# Side-chain replacements in a nanobody against a Comamonas fucosyltransferase

The starting design was a 121-residue nanobody (VHH) that had no reliably predicted position on its target, a 4-alpha-L-fucosyltransferase from Comamonas. All structures and effects described here were computed, not measured, and came from predicted models of the interface.

Target, possibly a single domain of the enzyme: MNTDIMRVEFSHHIDASEADAEGFYEYYYEYDIYRFTLGGLSLVVRSYSDTWEQASVLRLEEAGKSRPLQPKDLKMPLVQQAREHLQSLGKQELRWFNPRHARYDPL

Starting nanobody: QVQLVESGGGLVQAGGSLRLSCAASGFLEGVWRMEWYRQAPGKEREGLAIILRGGHGTRYADSVKGRFTISRDNAKNTVYLQMNSLKPEDTAVYYCNVRVPLDPGLTLSYWGQGTQVTVSA

Backbone model:
Amino acid sequence: MNTDIMRVEFSHHIDASEADAEGFYEYYYEYDIYRFTLGGLSLVVRSYSDTWEQASVLRLEEAGKSRPLQPKDLKMPLVQQAREHLQSLGKQELRWFNPRHARYDPL
Amino acid sequence: QVQLVESGGGLVQAGGSLRLSCAASGFLEGVWRMEWYRQAPGKEREGLAIILRGGHGTRYADSVKGRFTISRDNAKNTVYLQMNSLKPEDTAVYYCNVRVPLDPGLTLSYWGQGTQVTVSA
Repeated sequence: MNTDIMRVEFSHHIDASEADAEGFYEYYYEYDIYRFTLGGLSLVVRSYSDTWEQASVLRLEEAGKSRPLQPKDLKMPLVQQAREHLQSLGKQELRWFNPRHARYDPL
Repeated sequence: QVQLVESGGGLVQAGGSLRLSCAASGFLEGVWRMEWYRQAPGKEREGLAIILRGGHGTRYADSVKGRFTISRDNAKNTVYLQMNSLKPEDTAVYYCNVRVPLDPGLTLSYWGQGTQVTVSA
């Protein structure tokens, strides 16, 4: 009996500067974090609240260490199952941060 | 690579109007802040206008307040600068800038190549 079931953790975040004396923010980011875990590996995904149909894979984590996703990782069961889960939530524009290009590329 | 491309510059007589556009050529996520700058020959680059996402407001330099209006189209990641009542002093290369988060606590800044605006007397 296979008991490897992907776990999904969800959290909501606001990452903002203090407002200045005139009420103006230097930055204000509101987003959701999805953490998918399978077999000791975790995939961290972010989706901004005002573009909820989009999501970006940020990194892999294992044993408290993290690294960028690499092209070879896209075939991992964890990544495939995470993609399917995100699509089931209506996330149709999925991307990953490619460190070679310093930008997000299509997944 | 993501690139910002400004357009709408040109030659115009004093008192005239121009509308500048700046669009991303690739995917950008989380663009919180879009800005316009200009640089005239022999002068330092000057910040002109800032627009924040989600109704968090705009800000203008005193030199352009009341004459220039910044706006954005979030669906297209495009920022605009409507310039009215243009003066010869507005002659410069105009640049757009956007800021995106890269990771918690880190931001990445993208600049356009610039578009020339020339205002004749």

Residues were numbered sequentially along each chain, without an antibody numbering scheme. Each mutant was made from, and compared with, the best design so far, termed the reference.

## The three binding loops

Replacing G with Y at position 30, in CDR1, improved the modelled interface. The nanobody now took up a defined pose, with its Y30 packed against target Y29, Y48 and D50 and hydrogen-bonded to D50. Tyrosine offered both a ring and a polar tip, which probably suited this mixture of aromatic and acidic residues. The mutant became the reference.

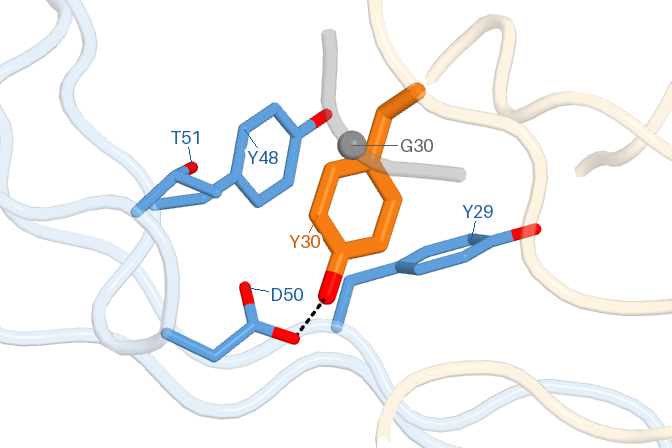
G to Y at position 30 near target Y29, Y48, D50 and T51, with the old side chain gray, the new one orange and target residues blue. Only one of the repeated predictions is pictured each time, with dashes for its possible hydrogen bonds; the text follows the consensus of the predictions, so the two can differ.

With L to I at position 52, in CDR2, predicted binding was essentially unchanged. Both hydrophobic side chains rested on target F24. Nearby contacts were redistributed, with binder R59 switching its salt bridge from target E22 to E26, for example, but the reference was retained.

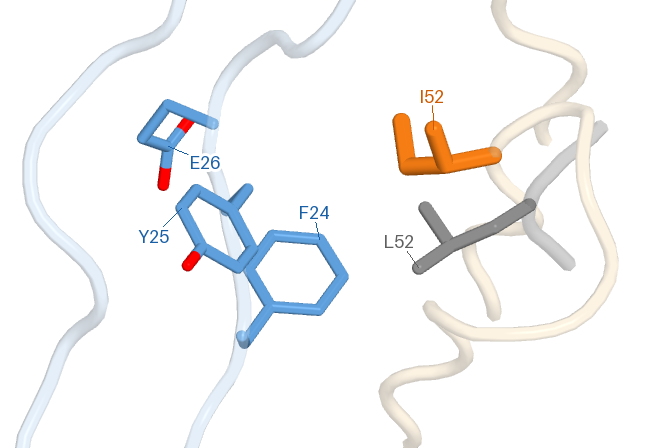
L to I at position 52, with target F24, Y25 and E26.

A mutant combining Y to V at position 30 with P to Y at position 104, in CDR3, was less likely to bind, by the model. No dependable pose remained. Valine lacked the ring and hydroxyl of binder Y30, whereas P104 had only grazed target D15 and Y31. The loss of Y30 was a plausible cause, although the two effects were not separated.

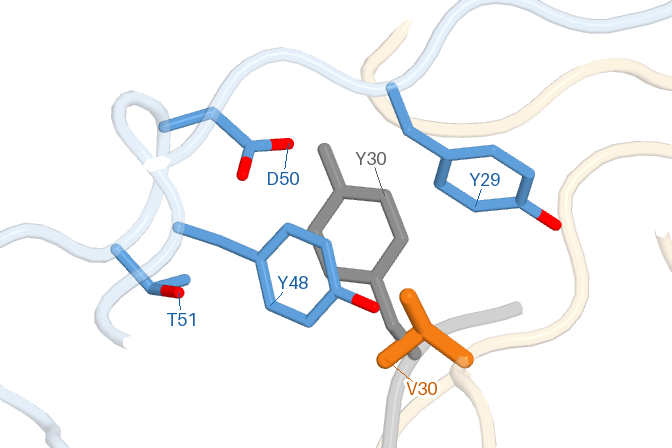
Y to V at position 30, with target Y29, Y48, D50 and T51.

Two CDR3 replacements, P to H at position 101 and P to E at position 104, were together expected to enhance affinity. H101 packed on target Y29, as the proline had, and E104 made no persistent target contact. These contacts did not explain the gain. Removing two prolines may have let the loop settle differently, but neither replacement could be credited alone. Both were carried forward.

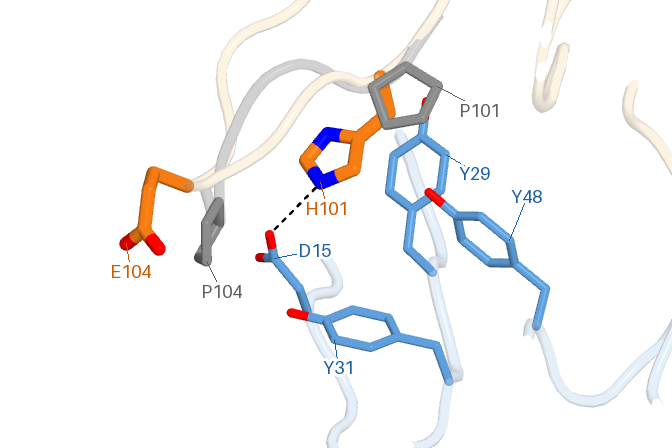
P to H at position 101 and P to E at position 104, with target D15, Y29, Y31 and Y48.

The modelled interface deteriorated sharply with L to P at position 52 and D to N at position 103, and the pose became uncertain. Binder L52 had covered target F24, while D103 had formed a salt bridge with target R46 and packed on L58. Proline could have distorted CDR2, and neutral asparagine could not preserve the charge pair. Either might have been responsible.

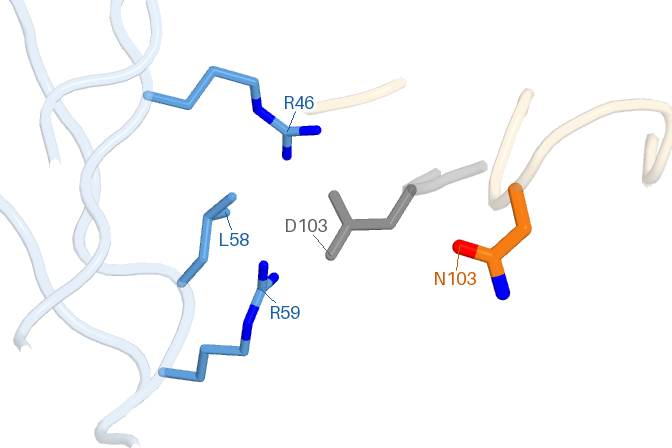
D to N at position 103, with the mutant laid onto the earlier pose beside target R46, L58 and R59.

## CDR1 and CDR3 around target Y27, Y29 and Y48

Predicted binding was reduced by Y to L at position 30. Leucine still packed on target Y29 and Y48, and its backbone hydrogen-bonded to Y29, but it no longer reached D50. Binder E29 also lost its packing on target Y48. Hydrophobic bulk alone appeared to be an incomplete substitute for tyrosine.

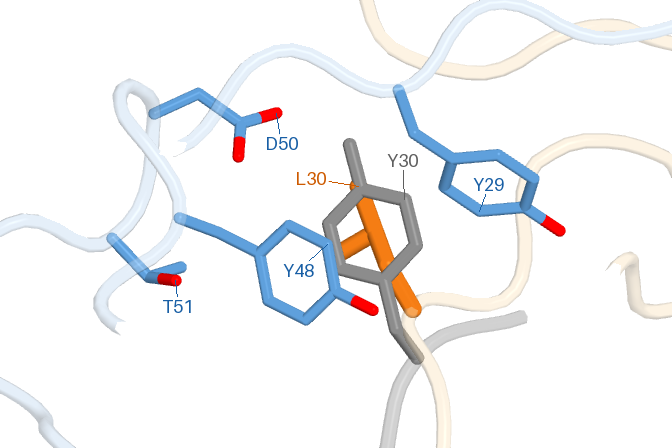
Y to L at position 30, with target Y29, Y48, D50 and T51.

Pairing Y to R at position 30 with R to V at position 99, in CDR3, was expected to reduce affinity greatly. The pose shifted. Binder R30 kept the packing on target Y29 and Y48 and formed a salt bridge with D15, but it lost D50 and lay near the like charge of R46. V99 made no lasting contact where arginine had paired with target E26. Charge repulsion and the lost interactions may all have contributed.

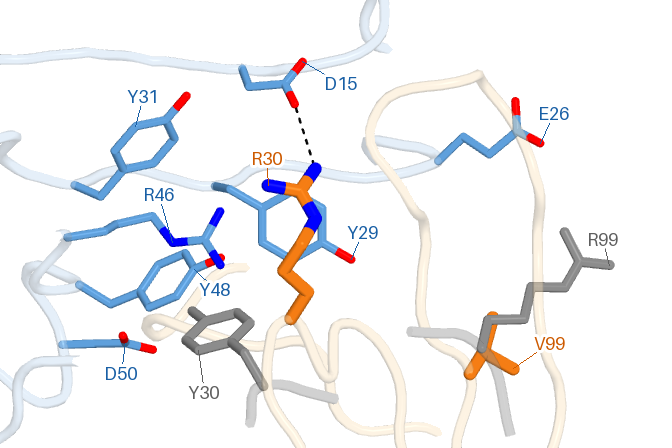
Y to R at position 30 and R to V at position 99, with target D15, E26, Y29, Y31, R46, Y48 and D50.

After G to A at position 105, in CDR3, the modelled interface improved greatly. Glycine had only brushed target D15, whereas alanine packed on target Y27. Binder T107 gained a hydrogen bond to target Y29, and binder E29 exchanged its packing on target Y104 for a backbone hydrogen bond with R95. The added methyl group may have both filled a small space and steadied the loop. This mutant became the reference.

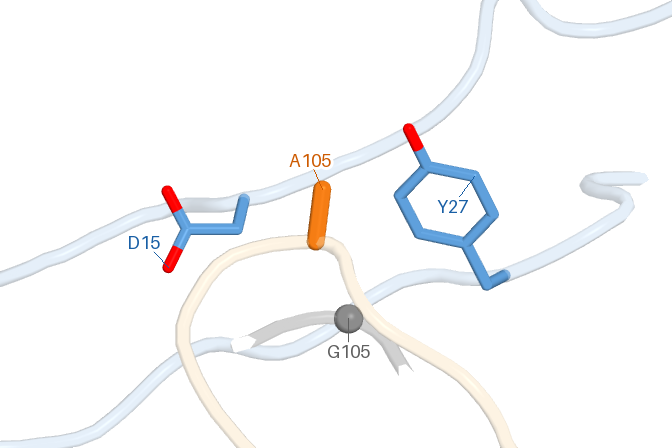
G to A at position 105, with target D15 and Y27.

## CDR1 near target F97 and the adjoining CDR3 contacts

The mutant with F to S at position 27, in CDR1, was far less likely to bind, by the model. The phenylalanine had packed on target F97, but serine lay against target Y104 instead, and binder E29 lost its backbone bond with R95. A small polar side chain apparently could not replace the contact between two aromatic rings.

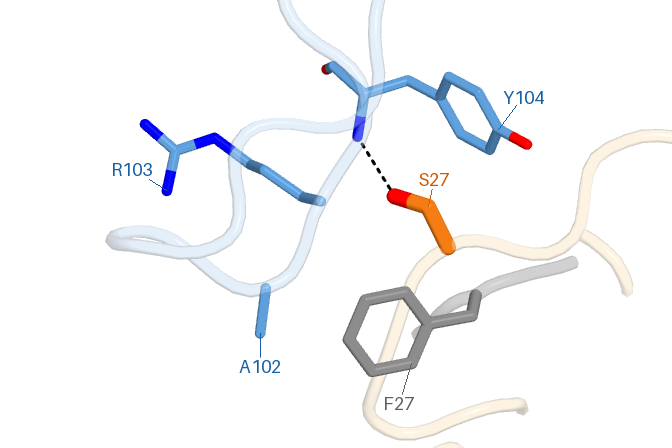
F to S at position 27, with the old binder laid onto the new pose beside target A102, R103 and Y104.

Introducing G to L at position 26, in CDR1, and V to W at position 100, in CDR3, strongly reduced predicted binding. The model no longer settled on a pose. Binder G26 had lightly touched target F97 and Y104, and V100 had been equally marginal at target Y29. The larger side chains may have crowded the interface or reshaped their loops, but their individual effects were unresolved.

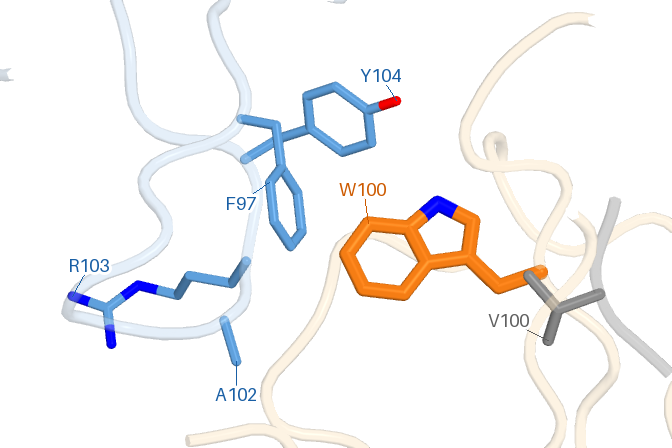
V to W at position 100, with target F97, A102, R103 and Y104 also drawn.

H to L at position 101 caused a large deterioration of the modelled interface. In the current reference, histidine packed on target Y29, Y31 and Y48 and hydrogen-bonded to Y48. Leucine retained Y29 and Y31 and made a backbone bond with target R46, but lost Y48. In CDR1, F27 left target F97, and E29 lost its contacts with target S56 and R95. The polar ring thus seemed to help position more than its own loop.

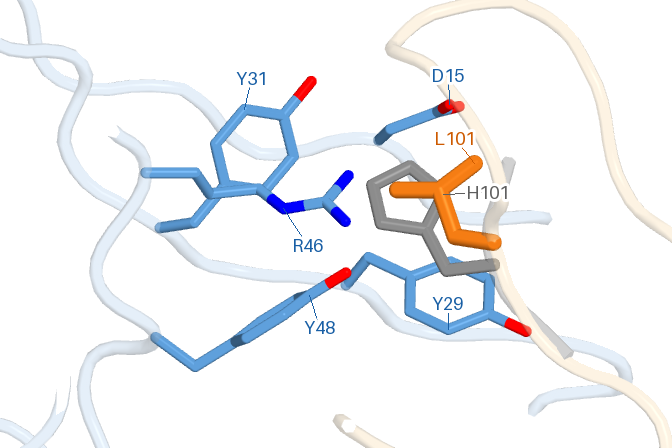
H to L at position 101, with target D15, Y29, Y31, R46 and Y48.

Y to F at position 30 was expected to reduce affinity substantially. The ring still packed on target Y29 and Y48, but without the hydroxyl it lost D50. The contacts of binder A105 with target Y27 and binder E29 with target R95 also disappeared. Because only the hydroxyl had been removed, this was the clearest evidence for the value of the hydrogen bond to D50, which none of the substitutes at this position made.

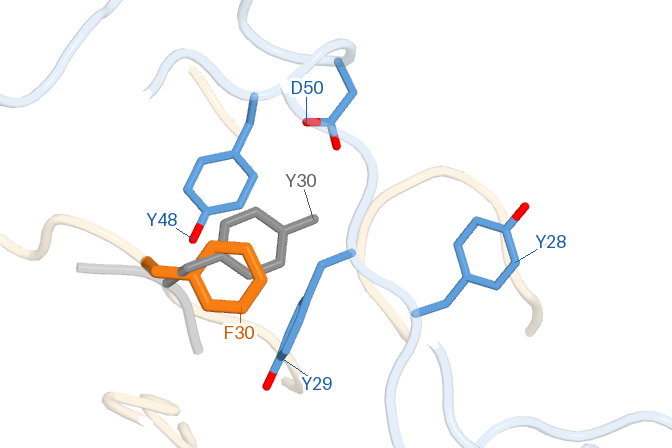
Y to F at position 30, with target Y28, Y29, Y48 and D50.

Predicted binding fell steeply when D to R at position 103 was combined with L to A at position 106, both in CDR3. The salt bridge to target R46 gave way to a backbone hydrogen bond and packing on target F97. Binder L102 lost its backbone bond with R46 and A105 left target Y27, although binder E104 gained a salt bridge with target R59. Position 106 only grazed target Y29 before and after, making the charge reversal the likelier, though unproven, cause.

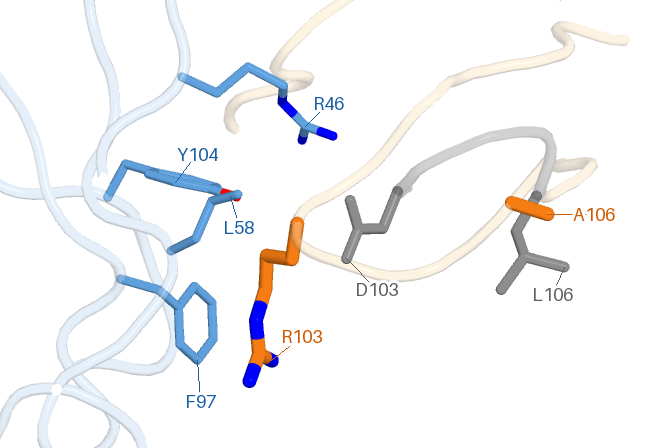
D to R at position 103 and L to A at position 106, with the old binder laid onto the new pose beside target R46, L58, F97 and Y104.

With F to T at position 27, the modelled interface deteriorated, though less than with serine. Threonine remained in contact with target F97, perhaps through its additional methyl group. Binder E29 gained a salt bridge with target R95 but lost its backbone bond there and its packing on S56. Both small residues were consistent with a preference for a large nonpolar side chain.

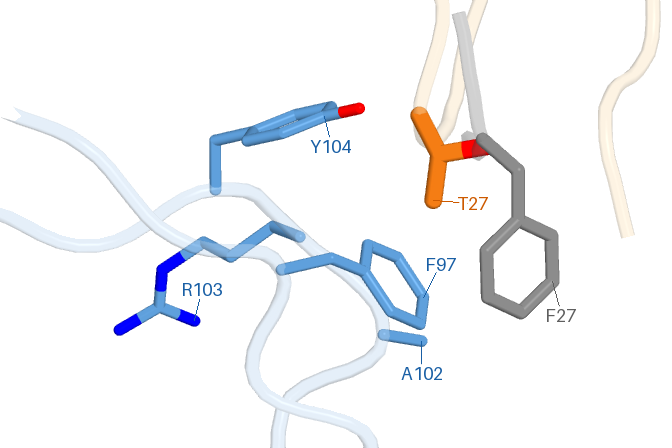
F to T at position 27, with target F97, A102, R103 and Y104.

H to R at position 101 made the nanobody much less likely to bind, by the model. Arginine formed a salt bridge with target D15 and packed on Y27 and Y29, but gave up Y31 and Y48. Binder A105 lost target Y27, and binder E29 lost target S56 and R95. As with leucine, the hydrogen bond to Y48 was missing, and the new charge pair apparently did not compensate.

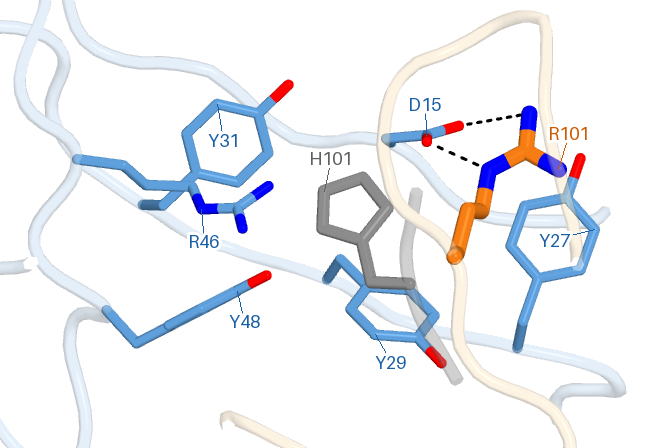
H to R at position 101, with target D15, Y27, Y29, Y31, R46 and Y48.

G to L at position 26, together with R to H at position 53 in CDR2, was expected to reduce affinity markedly. The salt bridge from binder R53 to target D50 became a hydrogen bond. L26 skimmed target A102 and R103 rather than F97 and Y104, and binder F27 moved from target F97 to R95. Leucine at position 26 had now appeared in two poorer mutants, but never alone, so the lost charge pair remained an equally possible cause.

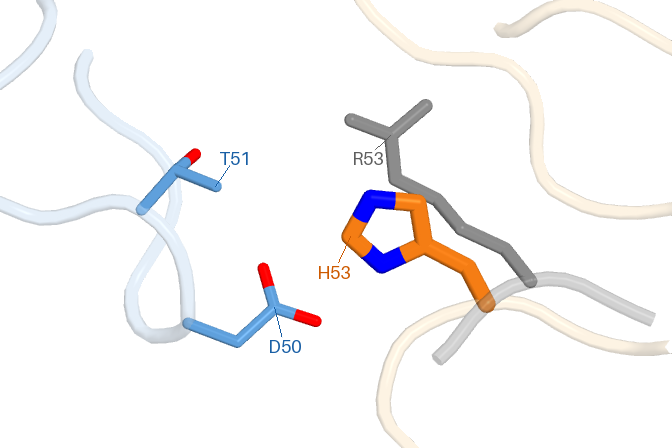
R to H at position 53, with target D50 and T51.

## The interface as a whole

The best design carried G to Y at position 30, P to H at position 101, P to E at position 104 and G to A at position 105. Its interface was confidently modelled, and its predicted binding was greatly improved over the start.

Final nanobody: QVQLVESGGGLVQAGGSLRLSCAASGFLEYVWRMEWYRQAPGKEREGLAIILRGGHGTRYADSVKGRFTISRDNAKNTVYLQMNSLKPEDTAVYYCNVRVHLDEALTLSYWGQGTQVTVSA

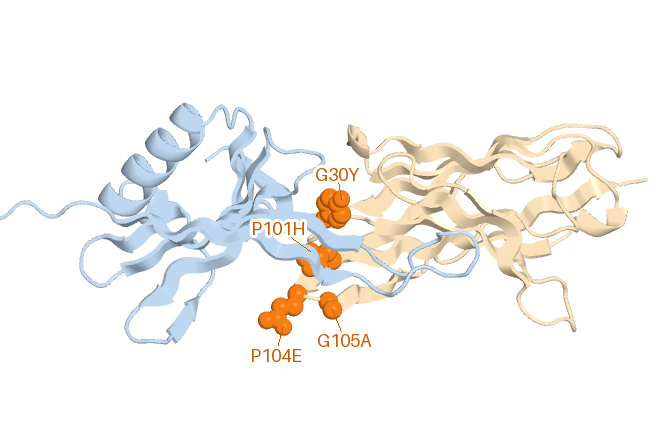
The final complex, with the target pale blue, the binder pale orange and side chains that differed from the start as orange spheres.

The predictions favored a binder that met the target's tyrosine-rich strands with rings able to form hydrogen bonds. Binder Y30 packed on target Y29 and Y48 while bonding to D50, and binder H101 packed among Y29, Y31 and Y48 while bonding to Y48. Position 27 preferred a large aromatic side chain against target F97, and position 105 favored alanine over glycine against target Y27. Position 52 accepted leucine or isoleucine on target F24. Binder W32, which was never varied, lay across target Y25, Y27, Y28 and Y29.

Complementary charges surrounded this core. Binder E29 and D103 paired with target R46, R33 and R99 with target E26, R53 with target D50, and R59 with target D20 and E22. Those at positions 53, 99 and 103 were changed only in double mutants, so the case for keeping them was suggestive, as was the case against added bulk at positions 26 and 100 or proline at position 52. The predictions argued most clearly against removing the hydroxyl at position 30, shrinking position 27, or exchanging the histidine at position 101 for a purely hydrophobic or long, charged side chain.